# Designing a minibinder against a UVR domain-containing protein

The target is a UVR domain-containing protein from Acidobacteriota.

Target sequence, possibly a single domain of the protein: MRQGGSKEPSIQLAGGPSAEQAAQQRNAINQLLGVSDQNLKRAADMQLSAAQQDTVSQTRQFMEQSKAAMAAGDFERARTFAWKAQLLSEDLAKPEK

Starting minibinder: VLSRDDIRDILEIARIFARNAAREARENPDNPDAIAEAARRRFRILARLARRFRRRRRRRRRQ

Here is the predicted structure of the unmutated complex.
């Protein structure tokens, strides 16, 4: 015997995803992407090794995947991609602390 | 605890770091100070990753 009813994504939470909630999630994800963007801009003023150039390329790819997921409304994936981009971009940045 | 997706994400970053370290060792084999600095930098990033999982899991329990 199979539970068919719970397989459908038919449950809407009170207040469900609204344009306002989507905008708030986009703003949070854009803040994460902003960290990566700042690190890439700082790295652009540097002479990069081939390994660093690869890291820049992978960071940009994660940022693009984050933006694509955000446009599709998949904010969990978008946040994960933005988080991966941030971690990679920090390999380029020189931490002050 | 860690989800399967969290573990996959950690391994993806670690794989990228390992690939970068191998390439840097190939390109600058005679510079142990640069190799050590890169390792310290990557260790700090991984430590921040561990704190992120701790915050997601424990932020309401540690108080």
């Amino acid at each position: 015997m199979r539970q068919g009813g719970s397989k459908e994504p038919s449950i809407q939470l009170a207040g469900g995803p609204s344009a306002e909630q989507a905008a708030q999630q986009r703003n949070a994800i854009n803040q994460l992407l902003g960290v990566s963007d700042q690190n890439l801009k700082r790295a652009a003023d540097m002479q990069l090794s081939a390994a660093q150039q690869d890291t820049v390329s992978q960071t940009r790819q994660f940022m693009e995947q984050s933006k694509a997921a955000m446009a599709a409304g998949d904010f969990e994936r978008a946040r994960t991609f933005a988080w991966k981009a941030q971690l990679l971009s920090e390999d380029l940045a020189k931490p002050e602390k | 605890v860690l989800s399967r997706d969290d573990i996959r994400d950690i391994l993806e970053i670690a794989r990228i770091f390992a690939r970068n370290a191998a390439r840097e060792a190939r390109e600058n084999p005679d510079n142990p100070d640069a190799i050590a600095e890169a390792a310290r930098r990557r260790f700090r990033i991984l430590a921040r990753l561990a704190r992120r999982f701790r915050r997601r899991r424990r932020r309401r329990r540690r108080q």

All structures and effects on binding described here come from a computer model's assessment of the interface, and none has been measured.

## The far end of helix 2 and the connecting loop

The first variant, F53->N in the binder's helix 2, is predicted to bind about as well as the starting design, which remains the incumbent. The phenylalanine rests against target W83, whereas the asparagine finds no lasting partner. Other contacts also lapse, including the salt bridge from binder R23 to target D54. Contact between aromatic rings is often valuable, but in this background the ring at position 53 appears dispensable.

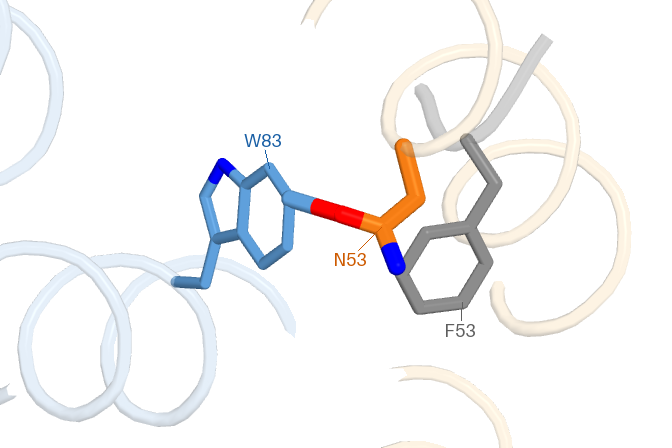
F53->N beside target W83, with the old binder laid onto the new pose, the old side chain in gray, the new one in orange and the target residue in blue. The close-ups each come from a single predicted structure, whose polar contacts are dashed; the discussion ignores those that don't recur across predictions.

With D30->G, in the loop between the binder's helices, the modelled interface improves, and this variant becomes the incumbent. Neither residue has a steady contact with the target, so the changes lie elsewhere. Binder F53 now meets target T80, and binder R56 forms a hydrogen bond to the same threonine, while binder D9, E24 and R41 each give up an interaction. Glycine allows backbone angles that other residues find difficult, so it may let the helices settle differently, though that is only an inference.

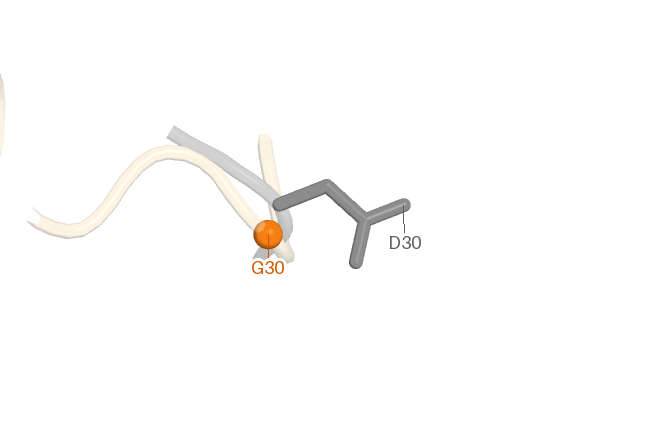
D30->G with the old binder laid onto the new pose and no target residue near enough to draw.

## Around target L88, E90 and D91

F17->K, in helix 1, is predicted to bind far more weakly and is dropped. In the incumbent, the phenylalanine lies against target L88 and D91. With lysine there, the binder can no longer be placed reliably on the target. A positive charge beside D91 might look attractive, but the result suggests that the ring's broad nonpolar face against L88 matters more than a possible salt bridge.

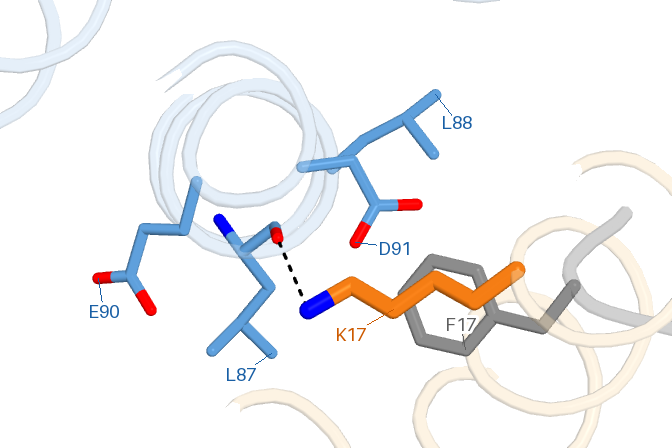
F17->K with target L87, L88, E90 and D91.

Predicted binding is essentially unchanged by R41->K in helix 2, so the incumbent keeps its arginine. That arginine only grazes target D91 and P95. The lysine sits against D91 and donates hydrogen bonds to the backbone of target E90 and D91, yet these new contacts bring no clear benefit. Either long, positive side chain seems adequate beside this acidic end of the target helix.

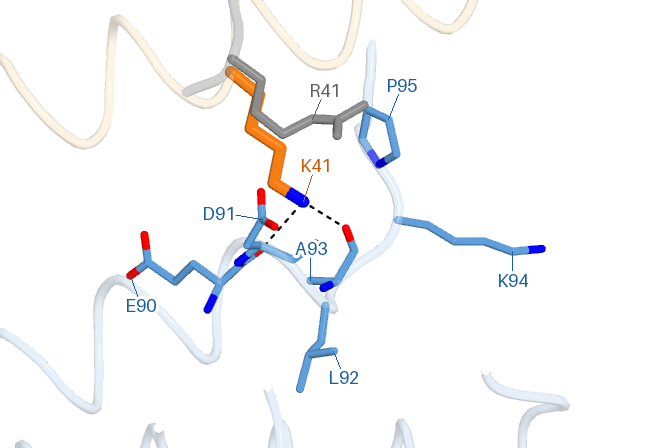
R41->K with the target stretch from E90 to P95.

The modelled interface deteriorates with R48->H, further along helix 2, and the mutation is not kept. The arginine touches target L87 and forms a salt bridge with target E90, while the histidine holds on to neither. Binder R41 and I45 gain contacts with target D91, but others disappear, including the hydrogen bond from binder R52 to target Q86. Histidine is shorter and mostly uncharged at neutral pH, so it probably lacks both the reach and the charge to pair with E90.

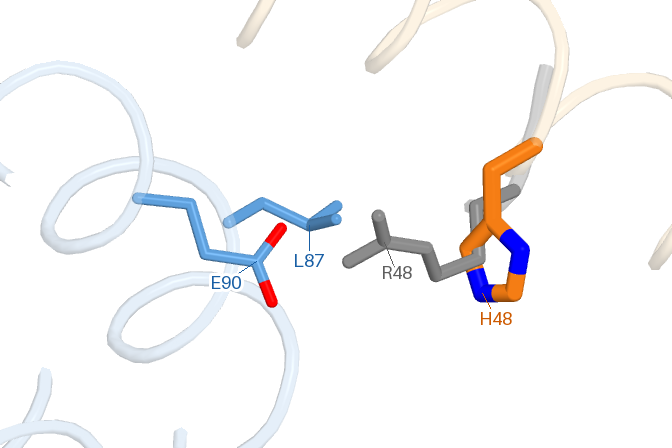
R48->H with target L87 and E90.

## The binder's periphery and the patch around target W83

D5->Q, near the start of helix 1, is predicted to bind more tightly and joins G30 in the incumbent. Position 5 makes no persistent contact with the target before or after the mutation. The visible gain is on the other helix, where binder R56 forms a salt bridge with target E76. Removing a negative charge could alter the electrostatics around the binder's arginine-rich end, but the contacts do not establish a mechanism.

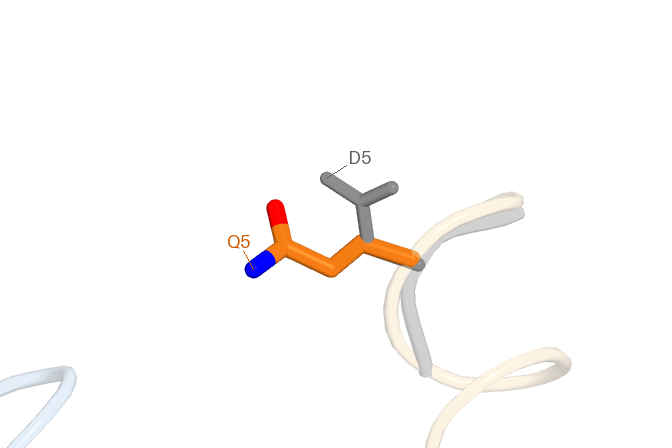
D5->Q, with no target residue close enough to be shown.

R52->F in helix 2 makes the modelled interface deteriorate sharply, and the arginine stays. It lies against target W83, which the phenylalanine only brushes. The neighbouring contacts suffer too: binder F53 leaves target T80, and binder R56 loses its hydrogen bond to T80 and its close fit against target E76. Arginine can interact favourably with the electron-rich face of a tryptophan, and its flexibility may also help this end of the helix sit against the target.

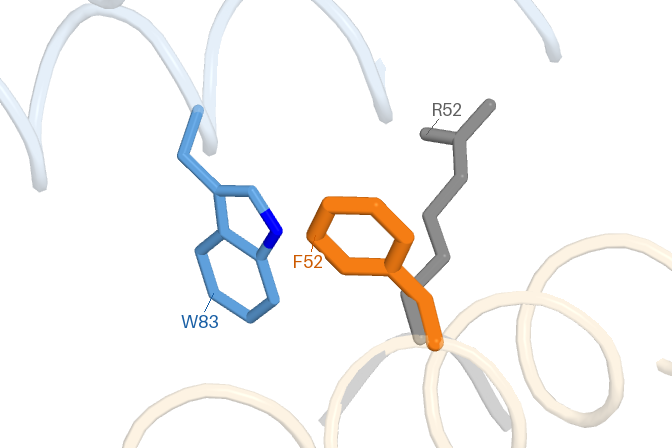
R52->F beside target W83, with the old binder laid onto the new pose.

F43->L leaves predicted binding about where it was, and the incumbent stands. Although this position is in helix 2, neither side chain engages the target, and the only loss is the contact between binder R23 and target A50. Exchanging one hydrophobic residue for another appears tolerable here.

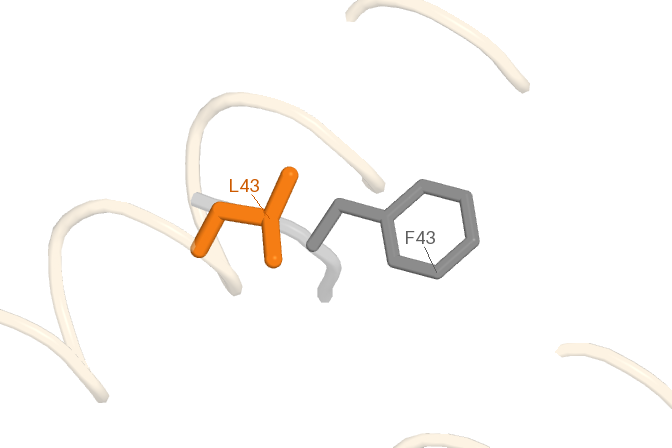
F43->L, with no target residue within drawing distance.

The variant R52->Y is predicted to bind much more weakly and is set aside. Tyrosine retains the contact with target W83 and even adds a hydrogen bond to it. However, binder F53 and R56 lose contacts with target T80 and E76 respectively, and binder I13 parts from target F62. R56 also ends up near the like charge of target R79. As with phenylalanine, a rigid, neutral ring seems to unsettle the surrounding interface, and the local hydrogen bond does not compensate.

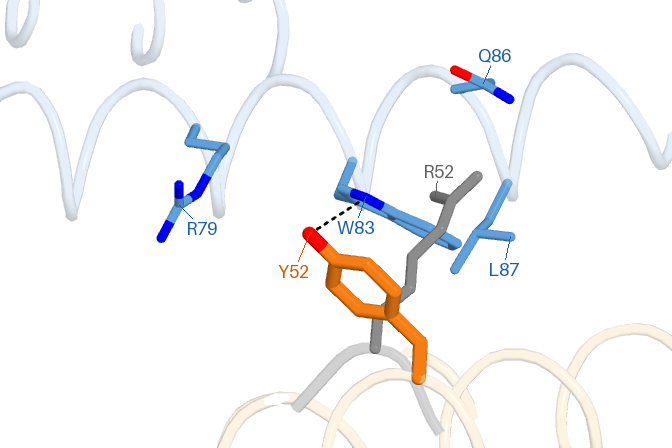
R52->Y with target R79, W83, Q86 and L87.

## Helix 1 against target F62, K84 and L88

F17->A causes a large deterioration in the modelled interface and is discarded. The phenylalanine spans target L88 and D91, whereas the alanine variant yields no trustworthy arrangement of the complex. Alanine favours helices and adds no charge, so this points to loss of the ring itself, which could also account for the lysine result.

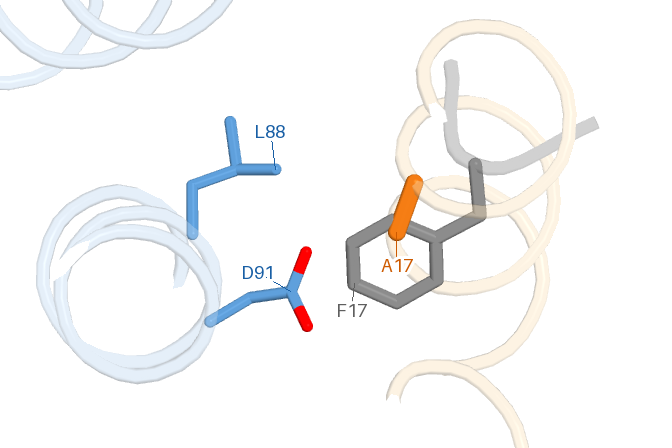
F17->A with target L88 and D91.

Predicted binding is also far weaker with E12->P, so the glutamate is retained. It contacts target F62 and forms a salt bridge with target K84, while the proline variant has no dependable docked structure to inspect. Proline removes the charge and lacks the backbone NH needed for helical hydrogen bonding. Either effect could be responsible, and this variant cannot separate them.

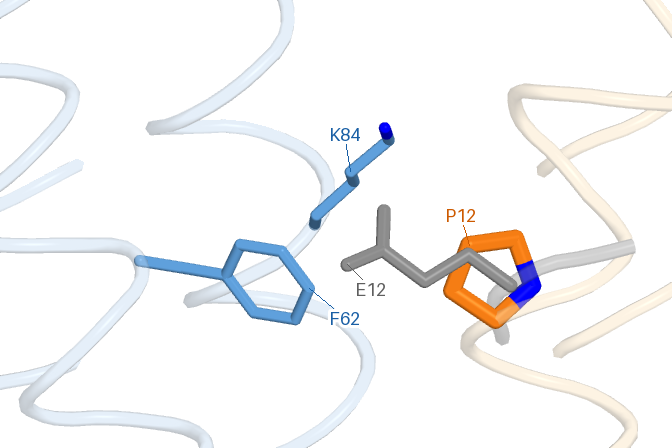
E12->P with target F62 and K84.

With F17->V the modelled interface again deteriorates severely, leaving the incumbent in place. The ring that met target L88 and D91 is gone, and the binder's position becomes uncertain. Valine is hydrophobic, but it is short and branches close to the backbone. Taken with lysine and alanine, it suggests that this site needs a large nonpolar surface, perhaps specifically an aromatic one.

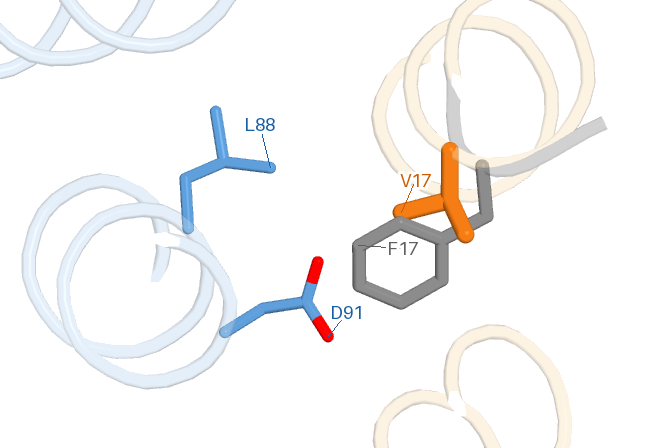
F17->V with target L88 and D91.

I13->L is predicted to bind more tightly and is carried forward alongside Q5 and G30. The isoleucine touches target F62, K84 and L88, while the leucine keeps only L88, so added contact does not explain the gain. Leucine has the same volume, branches further from the backbone and generally suits a helix better. It may stabilise helix 1 or fit against L88 with less strain.

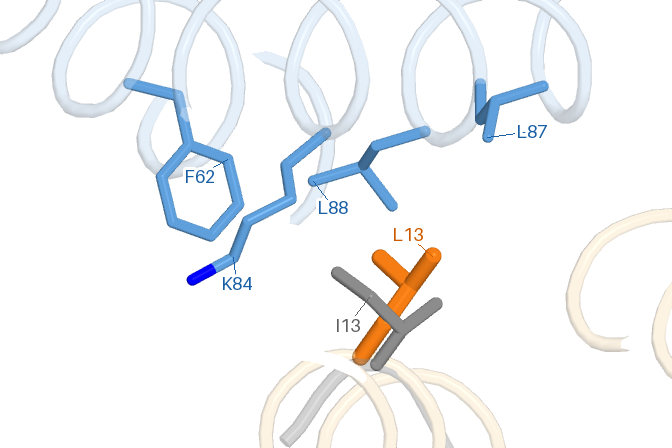
I13->L with target F62, K84, L87 and L88.

## Along the target helix from T80 to E90

R52->F, now tested in the incumbent carrying L13, is predicted to bind more weakly and is not adopted. Here the arginine lies against target W83 and donates a hydrogen bond to target Q86. The phenylalanine reaches W83 and target R79 but cannot make that bond. Binder L49 and F53 also lose W83, and binder D9 loses target T80. The penalty is smaller than before, but every aromatic replacement at position 52 has come with lost contacts nearby.

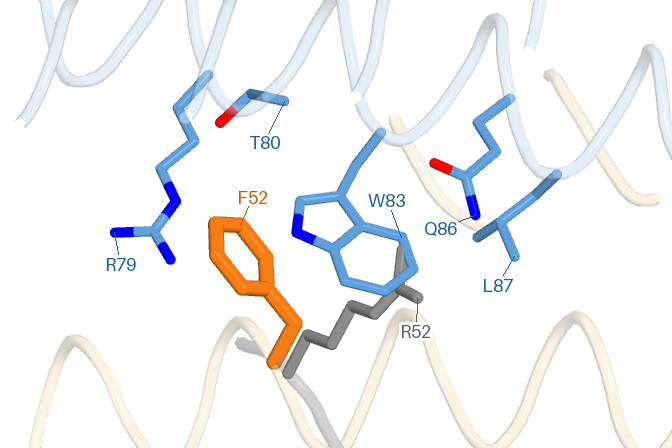
R52->F with target R79, T80, W83, Q86 and L87.

The modelled interface deteriorates markedly with L49->F in helix 2, so leucine remains. It sits against target W83 and L87, and phenylalanine keeps both while adding target K84. Binder L13 also gains target L87. Further along helix 2, however, R52 loses its hydrogen bond to target Q86, F53 leaves W83, and R56 loses its hydrogen bond to the backbone of target E76. The larger ring plausibly acts as a wedge, displacing the helical turns beyond it.

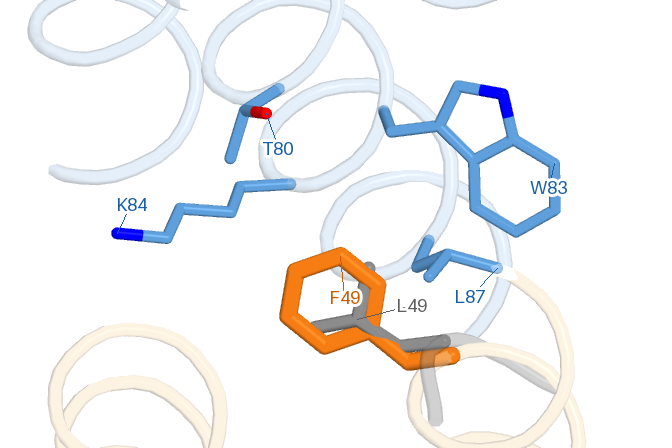
L49->F with target T80, W83, K84 and L87.

D9->L, in helix 1, is expected to bind far more weakly and is rejected. The aspartate contacts target T80 and forms a salt bridge with target K84, which also pairs with binder E12. With leucine, no convincing bound arrangement emerges. The likely reading is that this position needs its negative charge, even with the hydrophobic target W83 nearby.

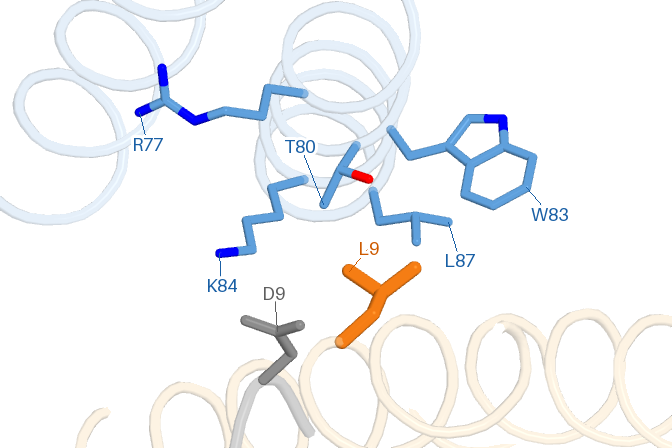
D9->L with target R77, T80, W83, K84 and L87.

R48->F brings a steep fall in predicted binding, and the incumbent is unchanged. Phenylalanine cannot replace the arginine's salt bridge to target E90, and the resulting complex is too uncertain for its contacts to be read. Histidine also gave up that pairing, so both variants support a need for a long, positive side chain here.

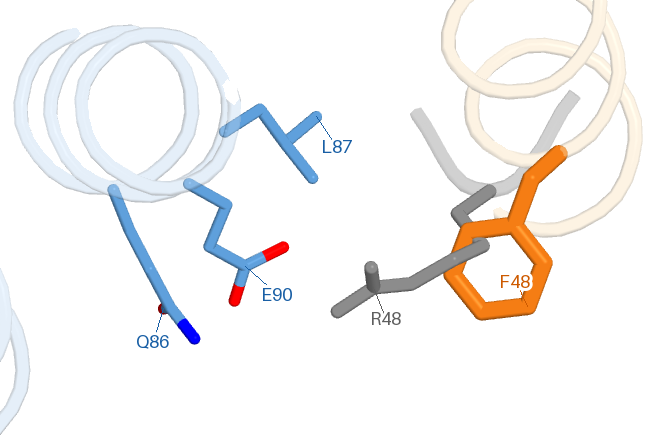
R48->F with target Q86, L87 and E90.

## The interface as a whole

The best design combines D5->Q, I13->L and D30->G. It is predicted to bind far more tightly than the starting design, and its interface is modelled with confidence.

Final sequence: VLSRQDIRDILELARIFARNAAREARENPGNPDAIAEAARRRFRILARLARRFRRRRRRRRRQ

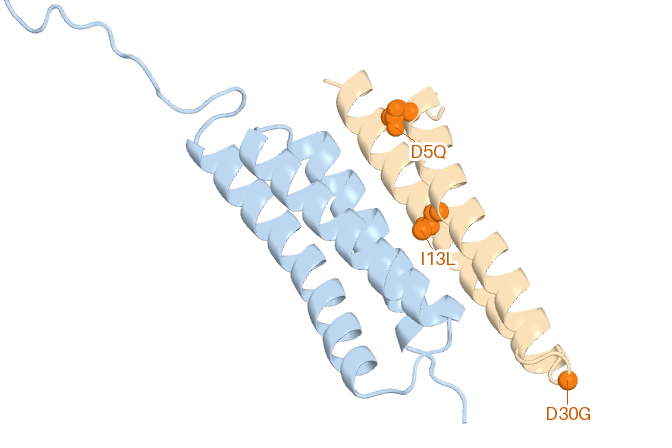
The whole final complex, with the target in pale blue, the binder in pale orange and the side chains that differ from the start as orange spheres.

The predictions favour a binder whose two helices cover the target's nonpolar F62, W83, L87 and L88 with closely fitted side chains. On helix 1, that means a large ring at F17 and leucine in preference to isoleucine at position 13, both against target L88. On helix 2, it means leucine at position 49 against target W83 and L87. Binder I16 and I45 complete this surface, although neither was varied.

Around that centre, the favoured design matches charges. Binder D9 and E12 pair with target K84, binder R48 reaches target E90, and binder R52 lies against target W83 while bonding to target Q86. Binder position 41, near target D91, accepts arginine or lysine. Untested contacts extend the pattern: binder R19 and R23 with target D54, binder N20 with target T55, binder R42 with target D91, and binder R56 with target E76. Away from the interface, the predictions prefer glutamine at binder position 5 and glycine at 30, presumably for indirect reasons.

The changes to avoid in the binder are a small or charged residue at 17, proline at 12, a hydrophobic replacement for the acid at 9, extra bulk at 49, and rings in place of the arginines at 48 and 52. Even where such a ring adds a local contact, the predictions favour the side chain that leaves its neighbours engaged with the target.